The target is a hemerythrin domain-containing protein from a Fulvivirga species.

Target sequence: MRRHPSLIPLSRFHRSILFVALMVKKNAPAIQGYPTLLEDKTAYAFDFYNEKLKKHFEVEQQILFPQIAGKDQALDELIREMVQERVHLDNLFMKLQSRNVSEKQLNHLGNTLEKHIRKEERIFFQKIQQVFTSEELDQLKL

Starting nanobody, numbered sequentially along the chain: QVQLQESGGGLVQAGGSLRLSCAASGSSISNIAVGWYRQAPGKQREFVAISYGGLKLYAGSVKGRFTISRDNAKNTVYLQMNSLEPEDTAVYYCNVYINGVDYWGQGTQVTVSA

Modelled complex:
């Protein structure tokens, strides 16, 4: 199922999130201009969270979710699951503030973030497009 | 063992207000997502509201009329329901989700007469 135009801006940013998730993992590729040392990866992840990711999650939770909630029971269960996963992710990211995290902890954050975003794209956004008509999705205000 | 007990339901005329309470025991609600659901006769249970930290989400049918809140010191979740309509008639359930497990209260009946 092709991504509906109203959701494309969110899906485009999800690609950036997936790149960040990759770059903070234990087996991240070495790319010039991106962190390789644990402390640098930690700062990179924490800065991304505070500068961009938190706002993206807020748009989804405060603007998108209310417009799609209440129409379909399975979709409502997915919304609840997304919120619960965001609770966990918020906790993982907030631990980075101390700069006292292990490589294992940062790798876990990267994997958890990746799984969450892929679930959002492959399951959650697909379900939204199954439940709502194209005309209803045209009316989303993001 | 997490236990949830709803209260505050009853009969009210259209346009009226009710405040539901959900007392939690066995776990703190301070750092978890809490919610309200409802089920009308012959219908599936439906989402009403979810709260996590400062985040509050509402079903479209209740947005602007219902407010979820919590008192962490009392370990209690509330649902303030204003401008009630007959379509709001249902059993209302409190929910918390902890470590992959849903915990539900027994529900409290809300009946809105025309």
């Amino acid at each position: 199922m092709r991504r509906h135009p109203s959701l494309i801006p969110l899906s485009r940013f999800h690609r950036s999130i997936l790149f960040v998730a990759l770059m903070v993992k234990k087996n991240a590729p070495a790319i010039q201009g991106y962190p390789t040392l644990l402390e640098d990866k930690t700062a990179y992840a924490f800065d991304f969270y505070n500068e961009k990711l938190k706002k993206h999650f807020e748009v989804e939770q405060q603007i998108l979710f209310p417009q799609i909630a209440g129409k379909d029971q399975a979709l409502d269960e997915l919304i609840r699951e997304m919120v619960q996963e965001r609770v966990h992710l918020d906790n993982l990211f907030m631990k980075l503030q101390s700069r006292n995290v292990s490589e294992k902890q940062l790798n876990h954050l990267g994997n958890t973030l990746e799984k969450h975003i892929r679930k959002e794209e492959r399951i959650f956004f697909q379900k939204i497009q199954q439940v709502f008509t194209s005309e209803e999705l045209d009316q989303l205000k993001l | 063992q997490v236990q949830l007990q709803e209260s505050g339901g009853g009969l009210v005329q259209a346009g009226g207000s009710l405040r539901l309470s959900c007392a939690a025991s066995g776990s703190s609600i301070s750092n978890i997502a809490v919610g309200w659901y409802r089920q009308a006769p012959g219908k599936q249970r439906e989402f009403v509201a979810i709260s996590y930290g400062g985040l509050k989400l509402y079903a479209g049918s209740v947005k602007g009329r219902f407010t979820i809140s919590r008192d962490n010191a009392k370990n209690t979740v509330y649902l303030q329901m204003n401008s009630l309509e007959p379509e709001d008639t249902a059993v209302y359930y409190c929910n918390v989700y902890i470590n992959g497990v849903d915990y539900w209260g027994q529900g409290t009946q809300v009946t809105v007469s025309a």

All structures and outcomes here are computed predictions, and none has been tested experimentally.

The first mutant is Y97P, in the binder's CDR3, where Tyr97 rests against target Gln84. It ranks lower than the starting design, which remains the running best. The mutant cannot be placed reliably on the target, perhaps because proline both shortens the side chain and constrains the backbone.

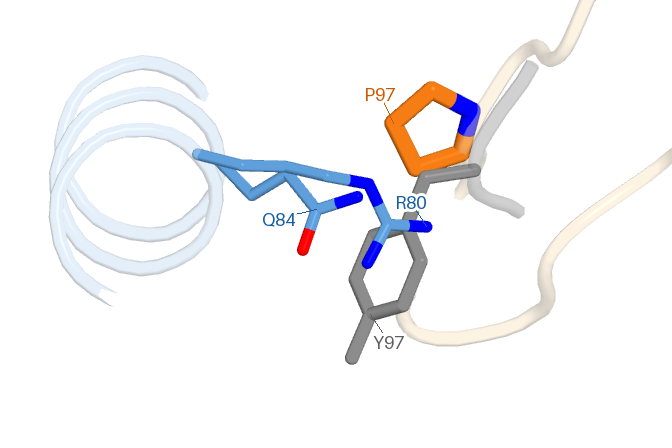
Y97P near target Arg80 and Gln84, with the old side chain in gray, the new one in orange and target residues in blue. Throughout, dashed lines are the polar contacts of just the one model drawn; a bond that most other predictions lack is treated as absent in the text.

A33Q/N95Y enlarges two binder residues that make only glancing contact: Ala33 in CDR1 with target Val83 and Gln84, and Asn95 in CDR3 with target Arg80. The pair is computed to be unfavorable. No dependable arrangement of the complex emerges, so crowding by the larger side chains is only a possible explanation.

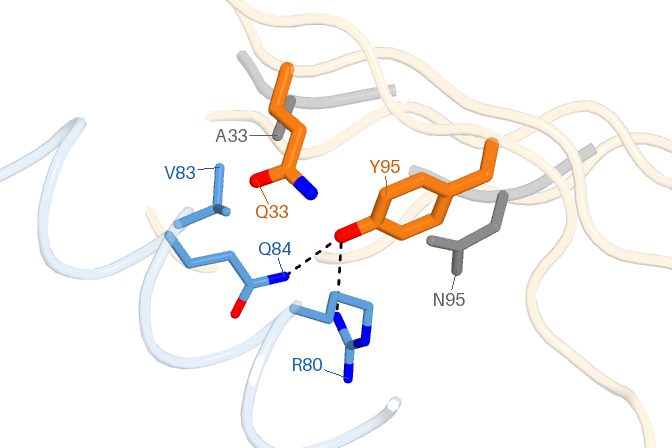
A33Q/N95Y with target Arg80, Val83 and Gln84.

Y52W/D102H alters both CDR2 and CDR3. Binder Tyr52 lies against target Val87 and hydrogen-bonds to its backbone, while binder Asp102 forms a salt bridge with target Arg80 near the like-charged Glu77. This mutant ranks lower, and its position on the target is uncertain. Either the bulkier ring or the missing negative charge could be responsible.

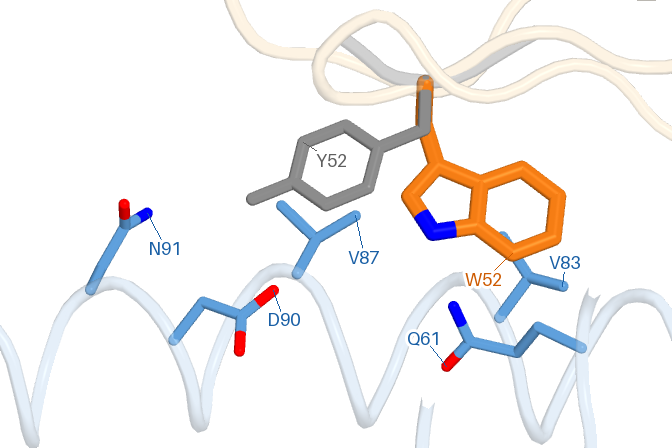
Y52W laid onto the earlier design's pose, near target Val83, Val87 and Asp90.

G53K/K56A replaces two CDR2 residues, neither in steady contact with the target. It ranks higher and becomes the running best. Binder Lys53 now forms a salt bridge with target Asp90, while binder Ala56 remains without a steady partner. The new charge pair is the likely benefit, although the replacements are not tested separately.

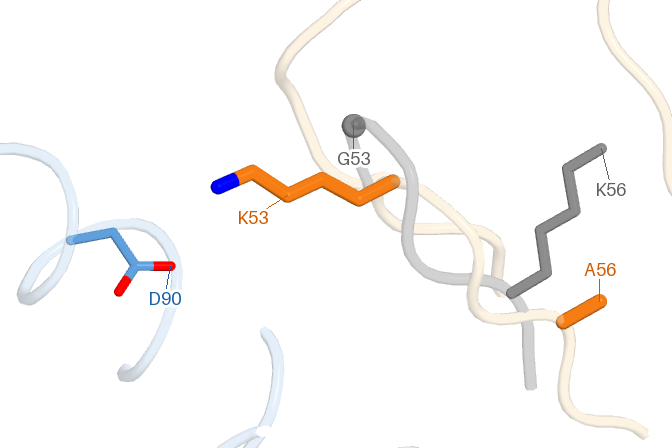
G53K/K56A with target Asp90.

N95A/N99D acts on CDR3. In the running best, binder Asn95 hydrogen-bonds to target Gln84, and binder Asn99 grazes target Asn91. The result is computed to be unfavorable, with no well-defined placement. Alanine cannot make a side-chain hydrogen bond, and aspartate adds negative charge near a target helix that already carries several acids; either may matter.

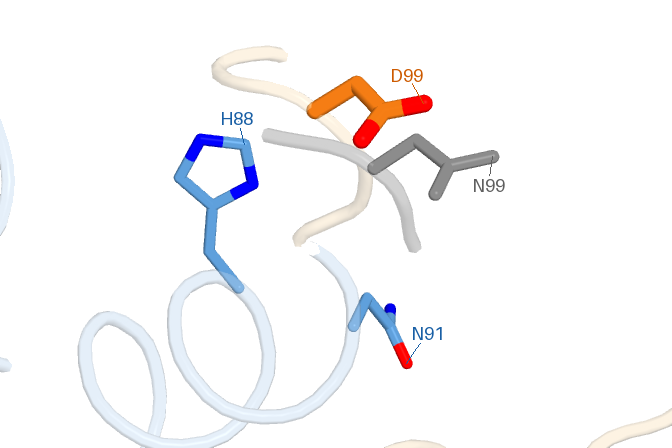
N99D beside target His88 and Asn91.

I50V/Y52I puts smaller side chains into CDR2. Binder Ile50 sits against target Arg80 and Val83, and binder Tyr52 now covers target Val83 and Val87 while hydrogen-bonding to Asp90. The mutant ranks far lower than the running best. Its contacts cannot be assigned with confidence, but the shorter residues probably cover the two valines less well, and isoleucine has no hydroxyl to offer the aspartate.

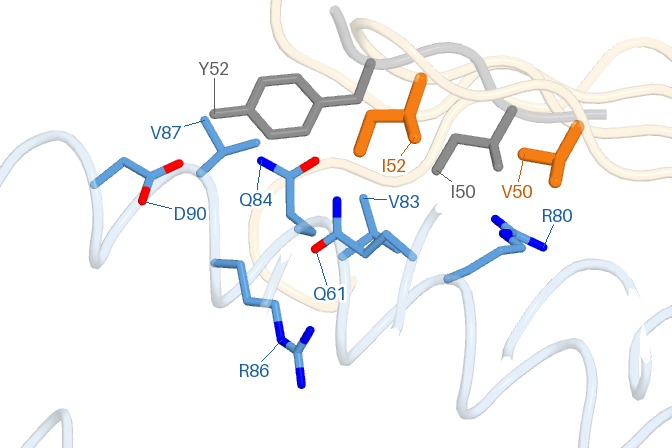
I50V/Y52I among target Arg80, Val83, Val87 and Asp90.

Y97D substitutes a short acid for the CDR3 tyrosine that leans on target Gln84. This single replacement is computed to be strongly unfavorable, and the nanobody finds no convincing position. Lost packing is a plausible cause, possibly compounded by repulsion from nearby target Glu85.

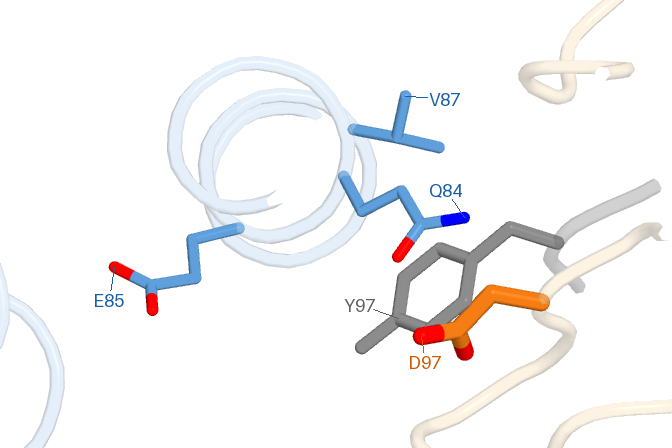
Y97D with target Gln84, Glu85 and Val87.

A59P/G100N changes Ala59 in CDR2, which brushes target Gly70 and Asp76, and Gly100 in CDR3, which has no consistent contact. The mutant ranks higher, and both replacements are carried forward. Binder Pro59 keeps the same light contacts, while binder Asn100 lies against target His88 and hydrogen-bonds to it.

Elsewhere, binder Phe47, Leu57 and Tyr97 gain packing with target Arg80, Ile79 and Val87, respectively. Binder Tyr37 loses its hydrogen bond to target Arg80, and binder Ile50 and Leu57 lose their respective contacts with target Val83 and Phe65. Reaching the histidine may explain the gain, but backbone stiffening by proline could also contribute.

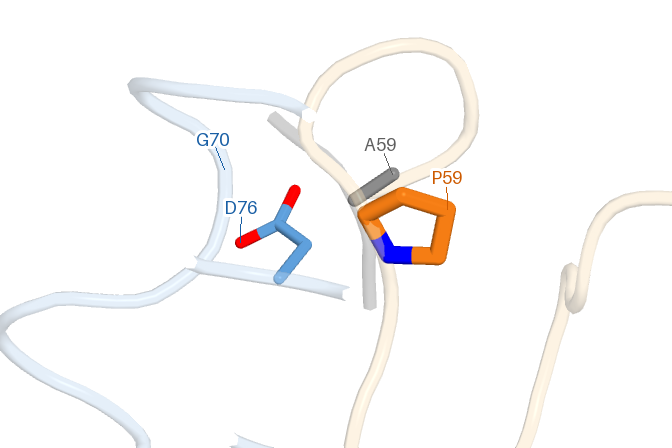
A59P near target Gly70 and Asp76.

Y52F/D102E removes a hydroxyl and lengthens an acid. Binder Tyr52 contacts target Val83 and Val87 and hydrogen-bonds to Asp90, while binder Asp102 now hydrogen-bonds to target Gln84. Against the running best, the pair ranks lower. Binder Phe52 packs against target Val83, Arg86 and Val87, and binder Glu102 keeps the bond to target Gln84 while adding a salt bridge with Arg80. The evident loss is the hydrogen bond to target Asp90, which suggests that the tyrosine's hydroxyl matters alongside its ring.

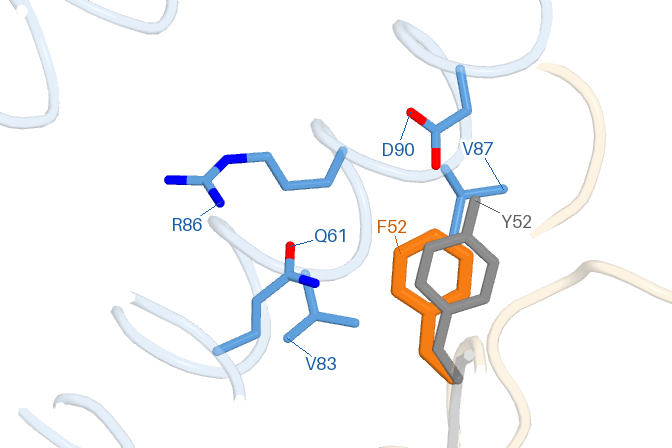
Y52F with target Val83, Arg86, Val87 and Asp90.

In G54S/P59L, both CDR2 positions start with only faint contact: Gly54 with target Gln62, and Pro59 with target Gly70 and Asp76. The combination is computed to be unfavorable. Binder Ser54 hydrogen-bonds to target Glu58 and Gln62, but the nanobody shifts. Its Lys53 loses a backbone hydrogen bond to target Gln62, its Phe47 leaves target Arg80, and its Leu57 trades target Ile79 for Phe65 and Pro66. The added bonds apparently do not make up for this rearrangement, which either replacement could cause.

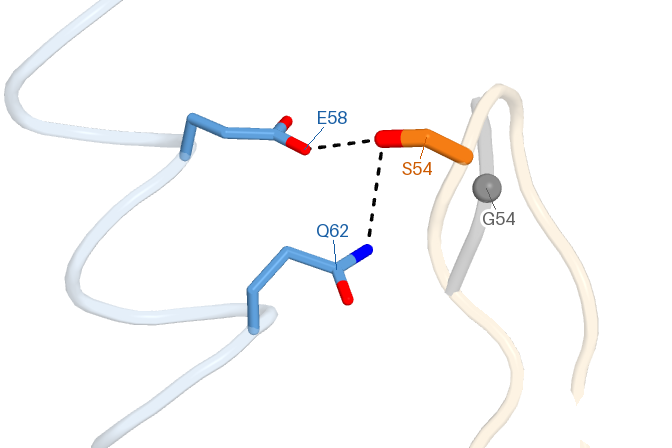
G54S beside target Glu58 and Gln62.

K53V/N100Y revisits two adopted residues. Binder Lys53 pairs with target Asp90 and bonds through its backbone to target Gln62, and binder Asn100 engages target His88. The mutant ranks lower. Binder Tyr100 preserves both the packing and the hydrogen bond with the histidine, whereas binder Val53 has no stable contact. Losing the lysine's interactions is therefore the likelier cause, though a cost from the tyrosine cannot be excluded.

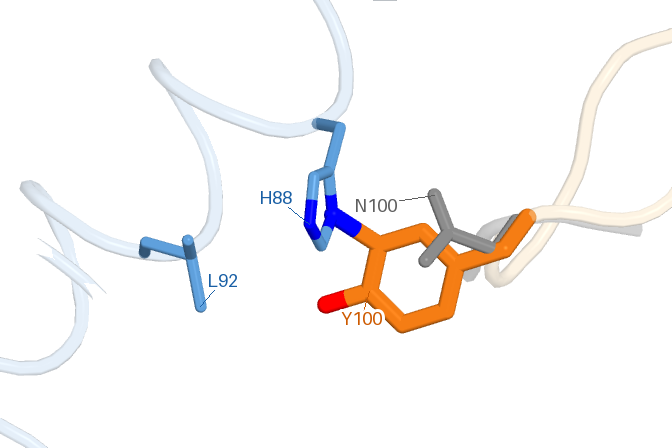
N100Y with target His88 and Leu92.

L55H/Y97N brings more polar side chains to two packing positions. Leu55 in CDR2 touches target Gln61 and Pro66, and Tyr97 in CDR3 touches target Gln84 and Val87. The change is computed to be unfavorable. Binder His55 hydrogen-bonds to target Glu58 and Gln62, and binder Asn97 retains only target Gln84. The nanobody moves, gaining polar contacts with target Arg80 but losing the hydrogen bonds from its Lys53 backbone and its Asn100. Giving up nonpolar packing at either replaced position may be the cost.

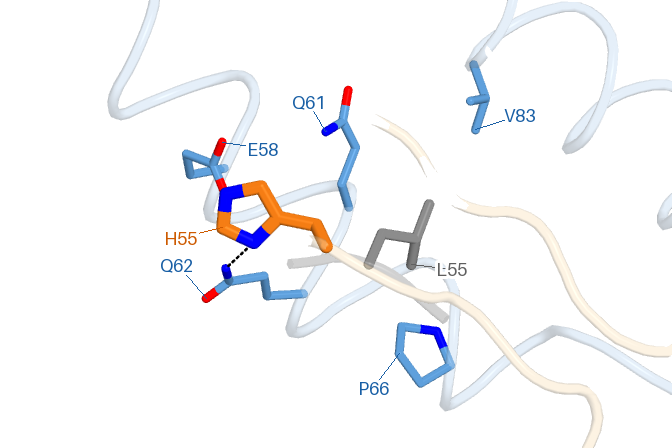
L55H among target Glu58, Gln61, Gln62 and Pro66.

Y52L/N100K replaces the binder tyrosine that spans target Val83, Val87 and Asp90, along with the asparagine bonded to target His88. It ranks lower than the running best. Binder Leu52 keeps only target Val83, binder Lys100 finds no lasting partner, and the nanobody settles differently. Both positions give up a hydrogen bond and some packing, so each may share in the decline.

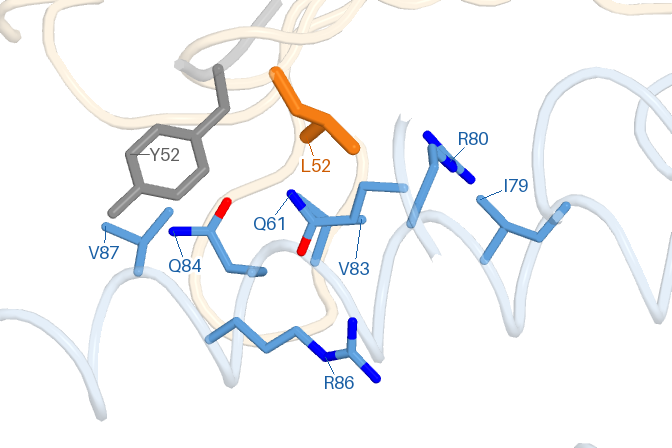
Y52L near target Val83, Arg86 and Val87.

I32G/Y97K changes Ile32 in CDR1, which has no consistent partner on the target, and Tyr97 in CDR3, which rests on target Gln84 and Val87. The mutant ranks far higher and becomes the running best. Binder Lys97 hydrogen-bonds to target Gln84 while still packing against Val87. Binder Tyr37 regains its hydrogen bond to target Arg80, and binder Asn99 gains one to target Asn91.

Unlike proline, aspartate or asparagine, lysine offers a long nonpolar stem with a positive tip, which may suit a valine and a glutamine lying close together. Binder Gly32 makes no steady contact but could let CDR1 adjust, so the credit belongs to the pair.

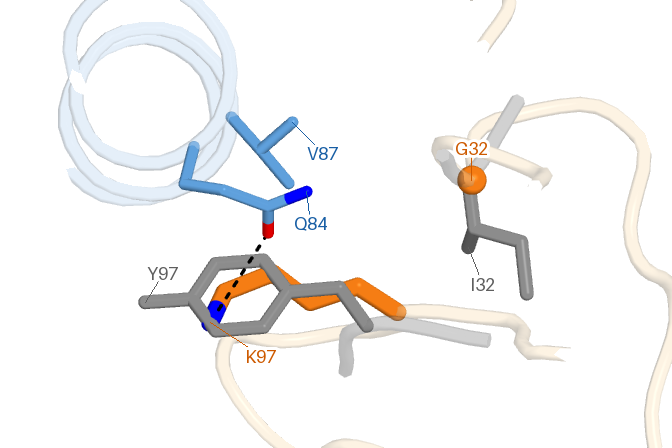
I32G/Y97K with target Gln84 and Val87.

L55F places an aromatic ring in CDR2, where Leu55 now touches target Gln61, Phe65 and Pro66. The replacement is computed to be favorable and is kept. Binder Phe55 holds those contacts and extends to target Ile79 and Val83, while binder Leu57 gains packing with target Asp76. The larger nonpolar side chain probably fills the space between two target helices more completely than leucine, whereas histidine in the earlier mutant turns toward polar partners.

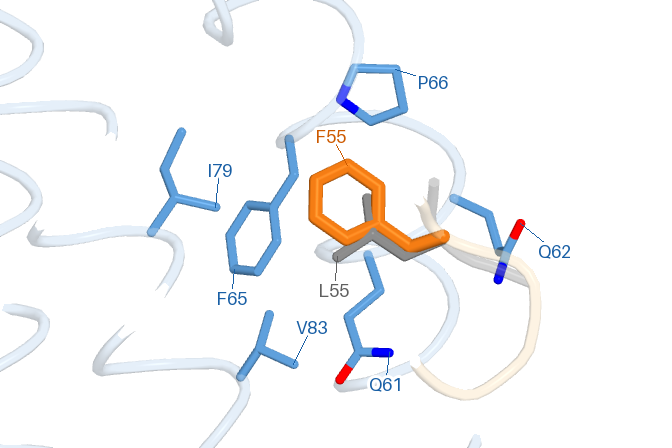
L55F among target Gln61, Phe65, Pro66, Ile79 and Val83.

The best design overall carries I32G/G53K/L55F/K56A/A59P/Y97K/G100N. It ranks far higher than the start, and its interface is predicted with confidence.

Final sequence: QVQLQESGGGLVQAGGSLRLSCAASGSSISNGAVGWYRQAPGKQREFVAISYKGFALYPGSVKGRFTISRDNAKNTVYLQMNSLEPEDTAVYYCNVKINNVDYWGQGTQVTVSA

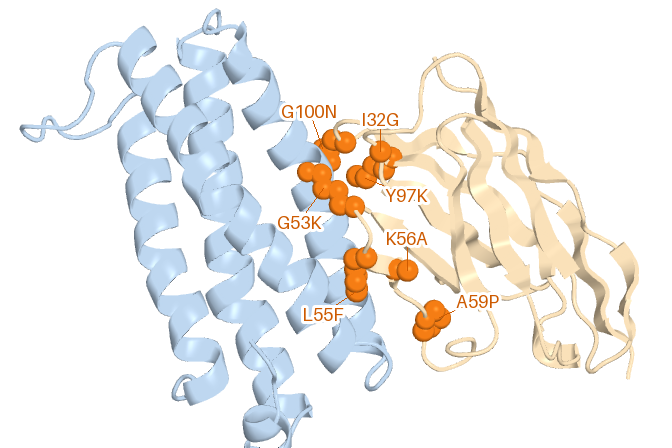
The final complex, with the target in pale blue, the binder in pale orange and side chains that differ from the start as orange spheres.

The predictions favor a binder whose CDR2 covers the target's nonpolar surface at Phe65, Pro66, Ile79, Val83 and Val87. Binder Ile50, Tyr52, Phe55 and Leu57 supply that cover, and phenylalanine at 55 is the only gain isolated by a single replacement. Position 52 appears to need both a ring and a hydroxyl, although every alternative there comes with a second change. Binder Tyr52 and the positive Lys53 together engage target Asp90.

In CDR3, the predictions favor a long side chain at 97 against target Gln84, with lysine doing best in the company of binder Gly32. They also favor neutral, polar asparagines at 99 and 100 against target Asn91 and His88. These CDR3 contacts appear as packing in the final model, so their earlier hydrogen bonds should not be treated as fixed requirements. The framework contributes too: its Tyr37 hydrogen-bonds to target Arg80, its Phe47 lies against target Asp76 and Arg80, and its Lys63 bonds to the backbone of target Ala69.

The clearest things to avoid are proline and especially aspartate at binder position 97. Paired replacements also argue against shrinking positions 50 and 52, enlarging 33 and 95 together, or removing the lysine at 53. Extra hydrogen bonds toward target Glu58 and Gln62 bring no net predicted benefit in the mutants that make them, where the nanobody shifts and gives up established contacts.